A surface that alternates between charged side chains and small nonpolar ones poses an awkward chemical problem: a binder must cover the nonpolar patches without stranding a charge away from water. The site considered here, on a bacterial N-acetyltransferase family protein, is such a surface, formed by short stretches of helix and their adjoining loops.

The target sequence is: MRPATLEDAPGILAIYRPFIEHTAVTFEYAVPSLDEFRARMASIIGTYPYLVAEQAQQPGEAEPTASRRVVGYAYAHRMGERAAFQWNAELAVYLAPEARGQGLGERLVRQLEKELAAMGIRNLFSLITADNEASLRLHEKLGFTQVGYHPNAGYKLGRWHDLVYVRKPIGSFEGEPRPLAQ

The starting design, a 72-residue minibinder, is: MTDREKFEKYFKILAKAYGEEVMRRVIIAYVKMQGYEVENLEELFSEDLPEILKKVIKMLKRQAKRYLKRKQ

Predicted structure:
Amino acid sequence: MRPATLEDAPGILAIYRPFIEHTAVTFEYAVPSLDEFRARMASIIGTYPYLVAEQAQQPGEAEPTASRRVVGYAYAHRMGERAAFQWNAELAVYLAPEARGQGLGERLVRQLEKELAAMGIRNLFSLITADNEASLRLHEKLGFTQVGYHPNAGYKLGRWHDLVYVRKPIGSFEGEPRPLAQ
Amino acid sequence: MTDREKFEKYFKILAKAYGEEVMRRVIIAYVKMQGYEVENLEELFSEDLPEILKKVIKMLKRQAKRYLKRKQ
Repeated sequence: MRPATLEDAPGILAIYRPFIEHTAVTFEYAVPSLDEFRARMASIIGTYPYLVAEQAQQPGEAEPTASRRVVGYAYAHRMGERAAFQWNAELAVYLAPEARGQGLGERLVRQLEKELAAMGIRNLFSLITADNEASLRLHEKLGFTQVGYHPNAGYKLGRWHDLVYVRKPIGSFEGEPRPLAQ
Repeated sequence: MTDREKFEKYFKILAKAYGEEVMRRVIIAYVKMQGYEVENLEELFSEDLPEILKKVIKMLKRQAKRYLKRKQ
């Protein structure tokens, strides 16, 4: 695993696109252009952790290459604009189909948590479509608990979807928190 | 340094790293994300847009610094 760069945008978007087009895992309707997606990455990278998981090219692929393929990514971003919320972060984690079921999502989120705790973030959140059982199980395994439920939060793919709010504390709530180290 | 000079400093670094046309498009898309719209980068230096220019410079600075660190 390593920090993402803007050069990773095509590989990351290739992972994200099927979730937009075929699922309610994200409530985004339209696949962003590559330029729009790079701009989103640029707004996060350097402020919050943004991680990619790479897989070496498999033997026998049609094109010999030393390059590594992005098979998963995870990042955090600010949750709420007011200064009082600065110690909260929301996570996103996405895996290519071939990378699922191998503990990669767990490793990505554990690394994000480590980096966010080092920044001074105290609460982690994820907003998960209620029928996304794999993500709900992953977050439960990682120590997140449900703190909210939003019925009929978003309309996509011909129906309304519920949204589960899960939270994990990753720091102390005793005393006055220092401003984030950024 | 002036805001234009700061912009040009970081833009030059990132244009070398990722391509000039790519970075122009990324900046325009970033500006749109912030609720503004420009057709070209020169419009960012209008006296009517000082806040978005500062946001763009801050973003470019962060990306340029990360790029240079990875190349060392």

All structures and outcomes that follow are computational estimates, and none has been measured. The binder's helix 1 meets target L6 and E7, its helix 2 lies along the target helix from D35 to S43, and its helix 4 reaches A42, the loop from I45 to T47, and T5. Each round mutates the reference, meaning the best design so far, and is compared with it. Mutations always refer to the binder.

Round 1 introduces M59Q in helix 4, where the methionine rests against target A42. Predicted affinity is much lower, and no reliable bound arrangement emerges. Glutamine is similar in length to methionine but ends in a polar amide, which probably makes a poor partner for an alanine methyl group. The starting design remains the reference.

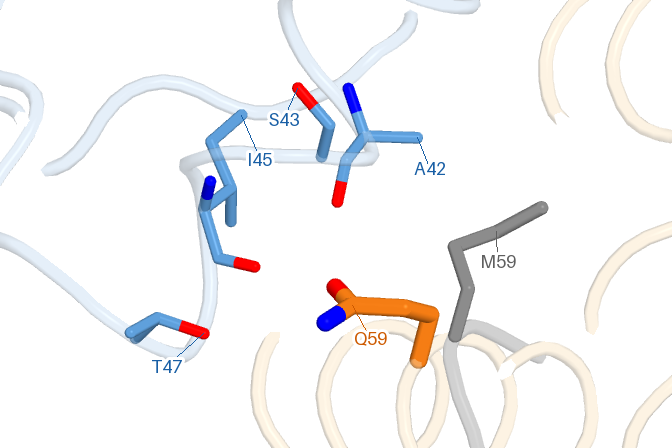
M59Q beside target A42, S43, I45 and T47, with the old side chain in gray, the new one in orange and target residues in blue. These views use one predicted model apiece and draw its polar contacts as dashes; a bond that most other predictions lack is treated as absent in the text.

Round 2 tests V26Y in helix 2, replacing a valine that contacts target R38 and A39. The variant is predicted to bind far more weakly and is set aside. Its placement is too uncertain to assign contacts, but a tyrosine ring may simply need more room than the two facing helices leave.

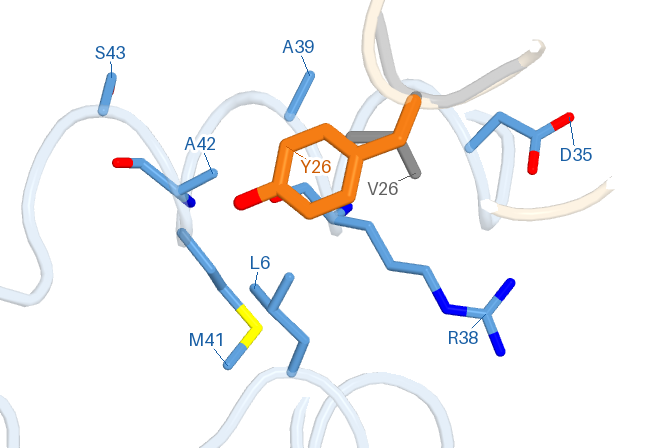
V26Y overlaid on the earlier pose, near target D35, R38, A39 and A42.

Round 3 combines M33F and R70H. The methionine lies against target A39 and R40, and the arginine, in helix 4, against target T5. Together the mutations are predicted to destabilize the complex severely, leaving no dependable pose, and neither is kept. Both exchange a flexible chain for a rigid ring, and either could be responsible.

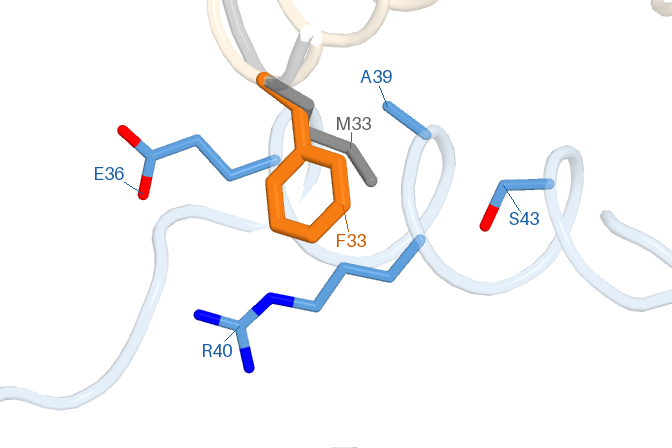
M33F overlaid on the earlier pose, with target E36, A39, R40 and S43.

In round 4, A29V alters a helix 2 alanine that only grazes target D35, E36 and A39. Computed binding goes down sharply, and the alanine stays. The variant cannot be placed with confidence. Light contact need not imply spare room, and valine's branched side chain may hold the helices apart.

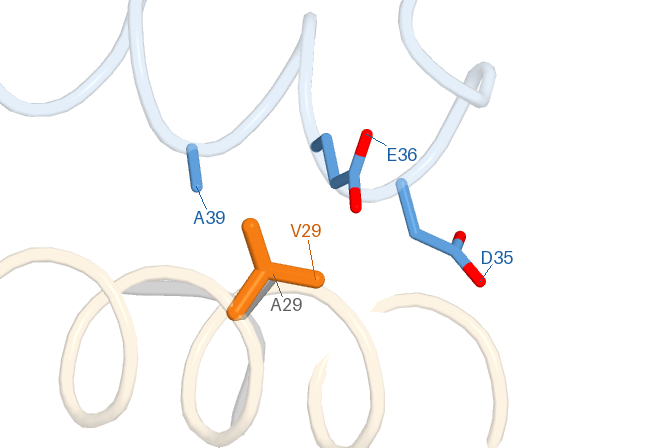
A29V overlaid on the earlier pose, facing target D35, E36 and A39.

Round 5 makes V22M in helix 2, where valine touches target R38. Predicted affinity is much higher, and this design becomes the reference. Methionine contacts the same arginine, while binder A29 settles against target D35 and binder V26 loses its contact with target A39. A longer, flexible side chain plausibly fits better along the hydrocarbon portion of R38, allowing helix 2 to shift a little.

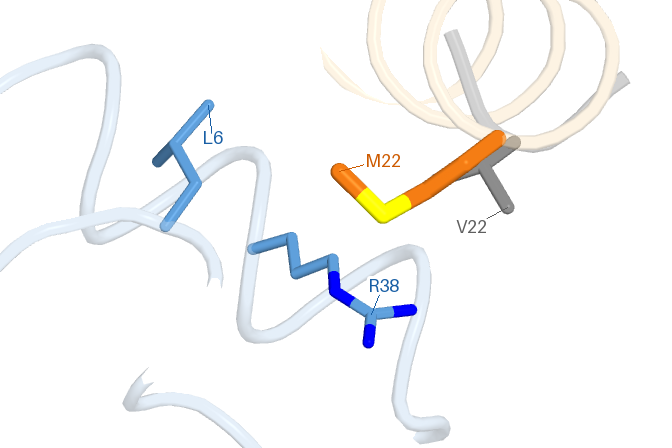
V22M with target L6 and R38.

Round 6 places M33K at the methionine that covers target A39 and R40. The mutation is predicted to be very harmful, yields no trustworthy pose and is dropped. Lysine offers comparable reach, but its positive charge would probably sit unfavorably near R40 and over the nonpolar A39.

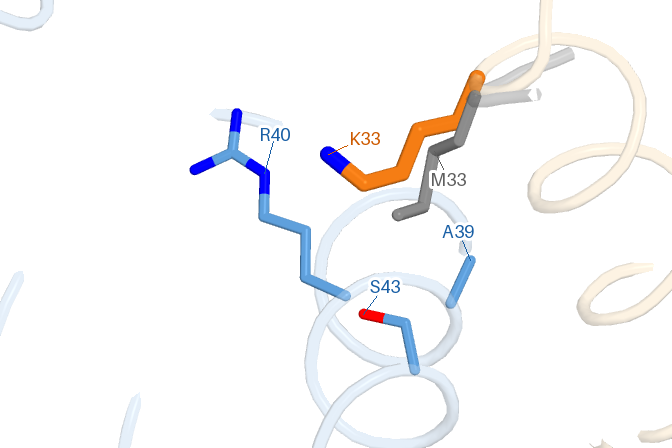
M33K with target A39, R40 and S43.

Round 7 pairs K6L with A17G, both in helix 1. The lysine has no persistent contact with the target, and the alanine only brushes target E7. The pair is predicted to bind more tightly, so both mutations enter the reference. The new leucine still makes no lasting contact and the glycine stays at the fringe of E7, although binder R62 gains a hydrogen bond to the backbone of target A42. Contacts at the mutated positions do not explain the gain, and neither mutation can be credited alone.

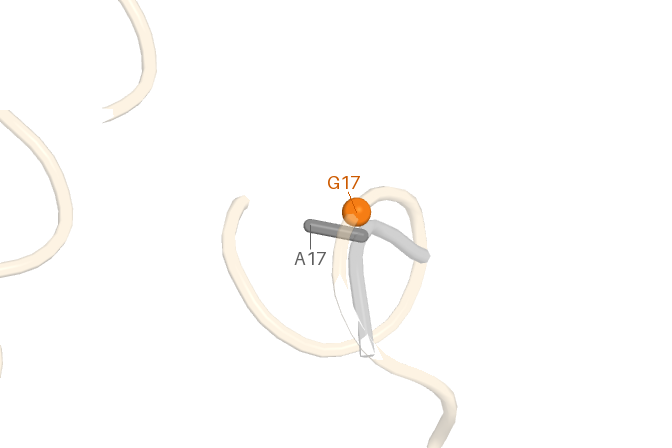
A17G, with no target residue near enough to be drawn.

Round 8 examines Q63N in helix 4. The glutamine rests on target A42 and hydrogen-bonds to the backbone of both A42 and I45. Computed binding goes up, and the mutation is carried forward. Asparagine retains the contact and hydrogen bond with A42, but the bond to I45 disappears, as does the one from binder R62 to A42. The shorter amide may fit with less strain or lose less freedom on binding; the hydrogen bonds alone would not suggest an improvement.

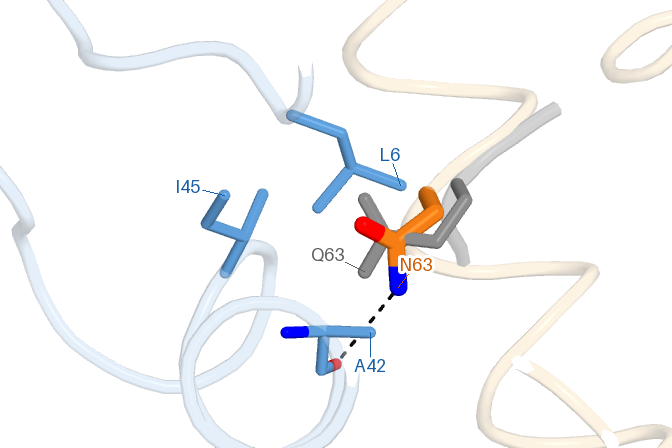
Q63N with target L6, A42 and I45.

Round 9 joins M22T and Y30F in helix 2, at residues that contact target R38 and S43, respectively. The variant is predicted to bind more weakly and is not retained. Both contacts persist. Threonine, short and branched like the original valine, may cover R38 less well, although loss of the tyrosine hydroxyl could also contribute.

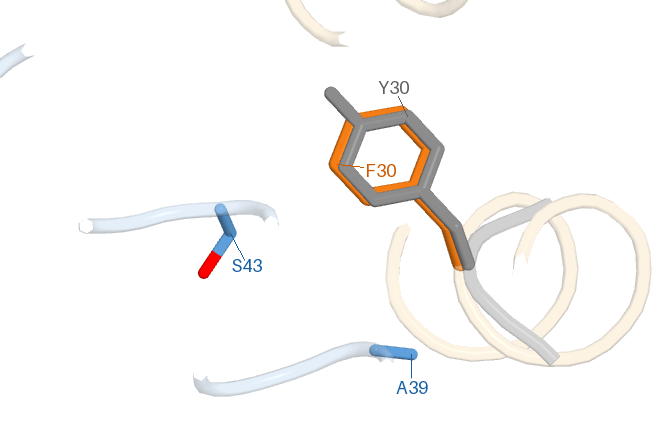
Y30F with target A39 and S43.

In round 10, R66K replaces a helix 4 arginine that lies against target I45. Predicted affinity is essentially unchanged, so the reference stands. Lysine makes the same contact, suggesting that the isoleucine does not specifically require arginine's guanidinium group.

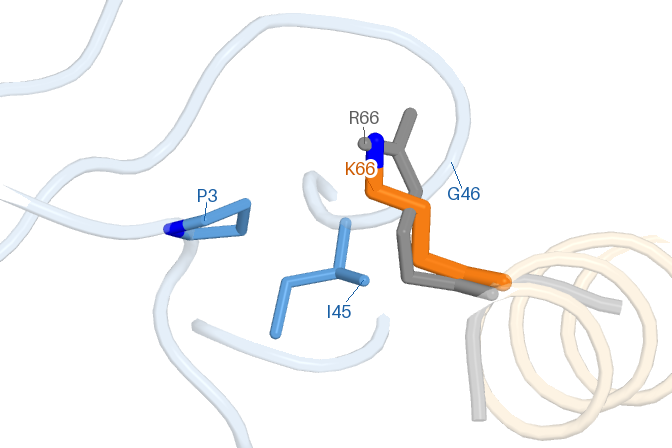
R66K with target P3, I45 and G46.

Round 11 returns to the methionine on target A42 with M59L. The substitution is predicted to be harmless, though without a gain that would displace the reference. Leucine touches both A42 and S43, binder V26 regains target A39, and binder R62 no longer lies against target T47. Taken with M59Q, this suggests that nonpolar character matters more here than exact shape.

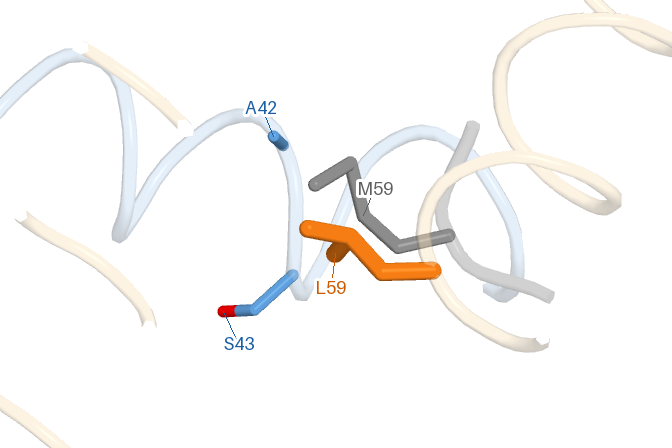
M59L with target A42 and S43.

Round 12 brings together R62Y and R66H. Binder R62 contacts target G46 and T47 and hydrogen-bonds to the latter, while R66 contacts target I45. Computed binding holds steady, and the arginines are kept. Tyrosine touches only G46, whereas histidine contacts I45 and G46 and hydrogen-bonds to the backbone of target A4. Binder R25 also approaches the like-charged target R38. Gains and losses may roughly cancel along this loop.

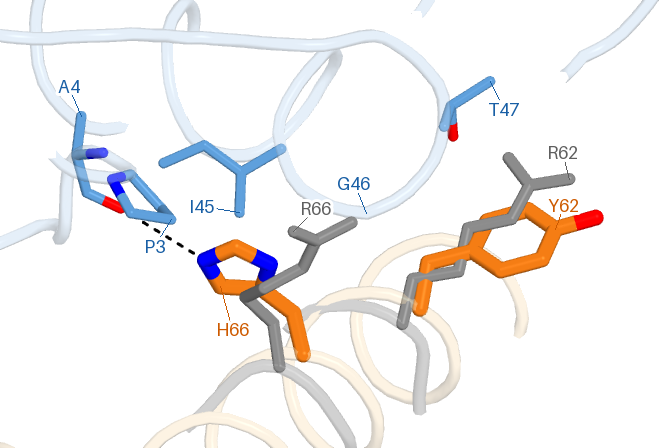
R62Y and R66H with target P3, A4, I45, G46 and T47.

Round 13 applies R25E to the helix 2 arginine that lies against target D35. This is predicted to destabilize the complex strongly and is discarded. Glutamate keeps the contact but sets one negative charge beside another, and binder R70 moves close to the similarly positive target R2. Repulsion at D35 is the most direct explanation.

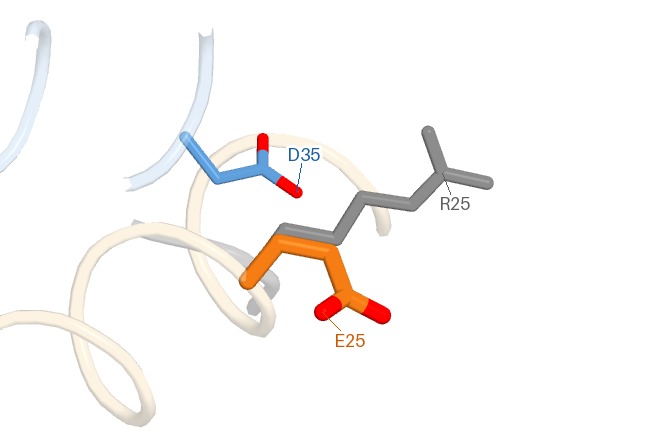
R25E with target D35.

Round 14 combines Y18L and M22L. The tyrosine, in helix 1, spans target T5, L6 and E7 and hydrogen-bonds to the backbone of L6; the methionine contacts target R38. Predicted affinity is about the same, and the reference is unchanged. Leucine at position 18 gives up T5 and the hydrogen bond, but keeps L6 and E7 and reaches R38, which the other leucine also touches. Binder N63 and Y67 gain contacts with target L6 and E7, respectively, while binder R62 stops resting on target T47 and binder R70 nears target R2. Redistributed nonpolar contact may compensate for the lost bond.

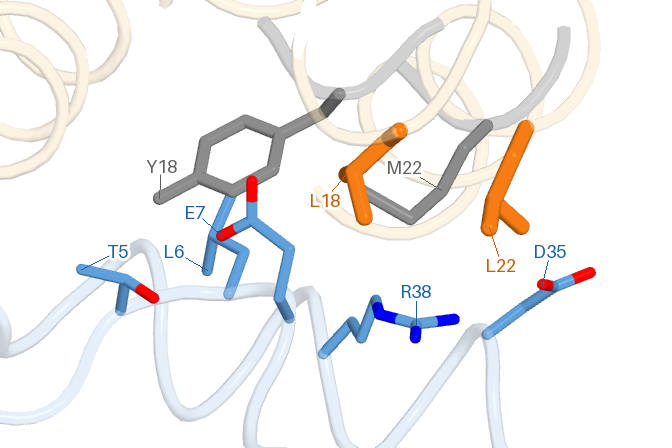
Y18L and M22L with target T5, L6, E7, D35 and R38.

Round 15 tests Y18K at the same tyrosine, with its contacts from target T5 to E7. The design is predicted to bind much more weakly, lacks a credible pose and is abandoned. Although lysine could in principle pair with E7, the tolerance of leucine in the previous round suggests that nonpolar cover for target L6 matters more.

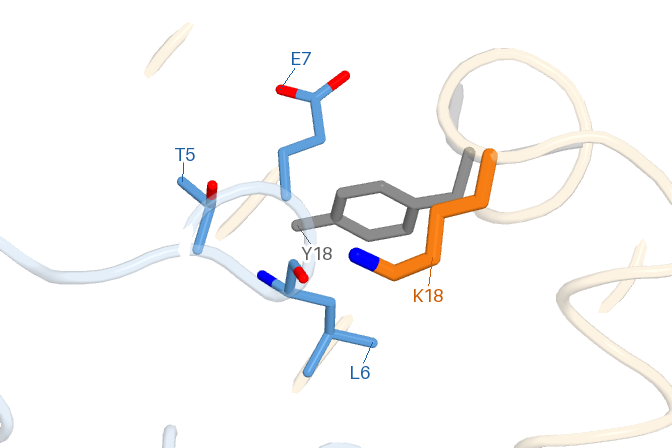
Y18K overlaid on the earlier pose, with target T5, L6 and E7.

Round 16 introduces N63D and R70P, replacing the asparagine bonded to the backbone of target A42 and the arginine that touches target T5. Computed binding goes down steeply, with no well-defined complex, and both are rejected. Aspartate cannot donate a side-chain hydrogen bond to a backbone carbonyl, and proline may disturb the end of helix 4; their effects cannot be separated.

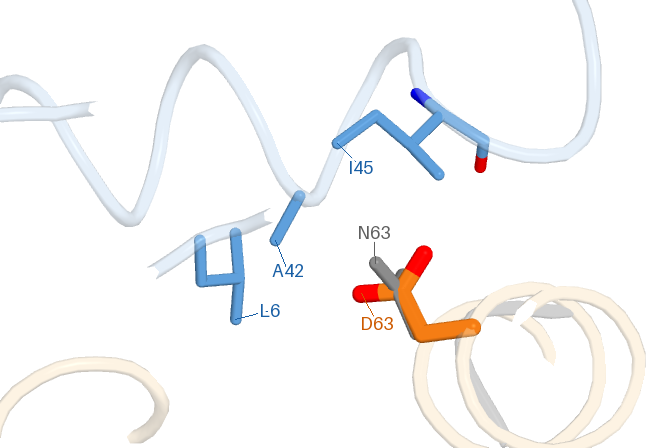
N63D overlaid on the earlier pose, with target L6, A42 and I45.

Round 17 pairs R25K and V26A, at residues contacting target D35 and R38, respectively. Predicted affinity is far lower, so the reference holds. Lysine preserves the charge and the D35 contact, whereas alanine only skims D35, R38 and A39. Lost packing at position 26 is a plausible cause, although a cost from lysine cannot be excluded.

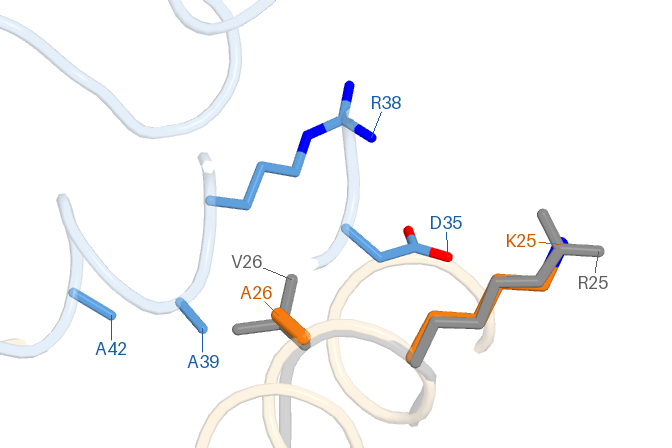
R25K and V26A with target D35, R38, A39 and A42.

Round 18 makes A29W and M33N, where alanine meets target D35 and methionine covers target A39 and R40. The combination is predicted to be strongly harmful and is not adopted. Tryptophan contacts D35 and E36, but asparagine makes only glancing contact with E36, A39 and R40. Binder V26 regains target A39, and binder R70 approaches target R2. Crowding at position 29, lost nonpolar cover at 33, or both could account for the result.

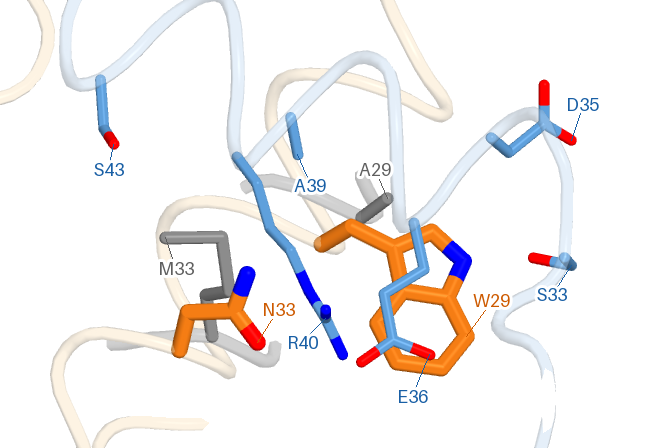
A29W and M33N with target D35, E36, A39, R40 and S43.

The best design overall is the reference established in round 8, carrying K6L, A17G, V22M and Q63N. It is predicted to bind far more tightly than the starting design, with a confidently modelled interface.

Its sequence is: MTDRELFEKYFKILAKGYGEEMMRRVIIAYVKMQGYEVENLEELFSEDLPEILKKVIKMLKRNAKRYLKRKQ

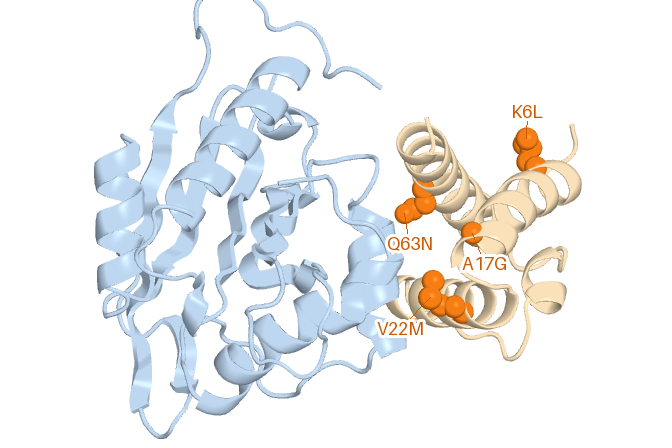
The final complex, with the target in pale blue, the binder in pale orange and side chains that differ from the start as orange spheres.

For this target, the predictions favor a closely fitted, largely nonpolar face on binder helix 2: methionine at 22 and valine at 26 against target R38, alanine at 29 beside D35, and methionine at 33 over A39 and R40. They also favor arginine at 25 beside target D35, a nonpolar residue at 59 on A42, and a short neutral amide at 63 for the A42 backbone. Position 18 appears to need a sizeable hydrophobic side chain over target L6; leucine serves there, at least alongside leucine at 22. Positions 62 and 66, facing the target loop, seem more permissive, while the needs of 30 and 70 remain unresolved. The predictions argue against extra bulk at 26 or 29, lysine at 18 or 33, glutamine at 59, and a negative charge facing target D35.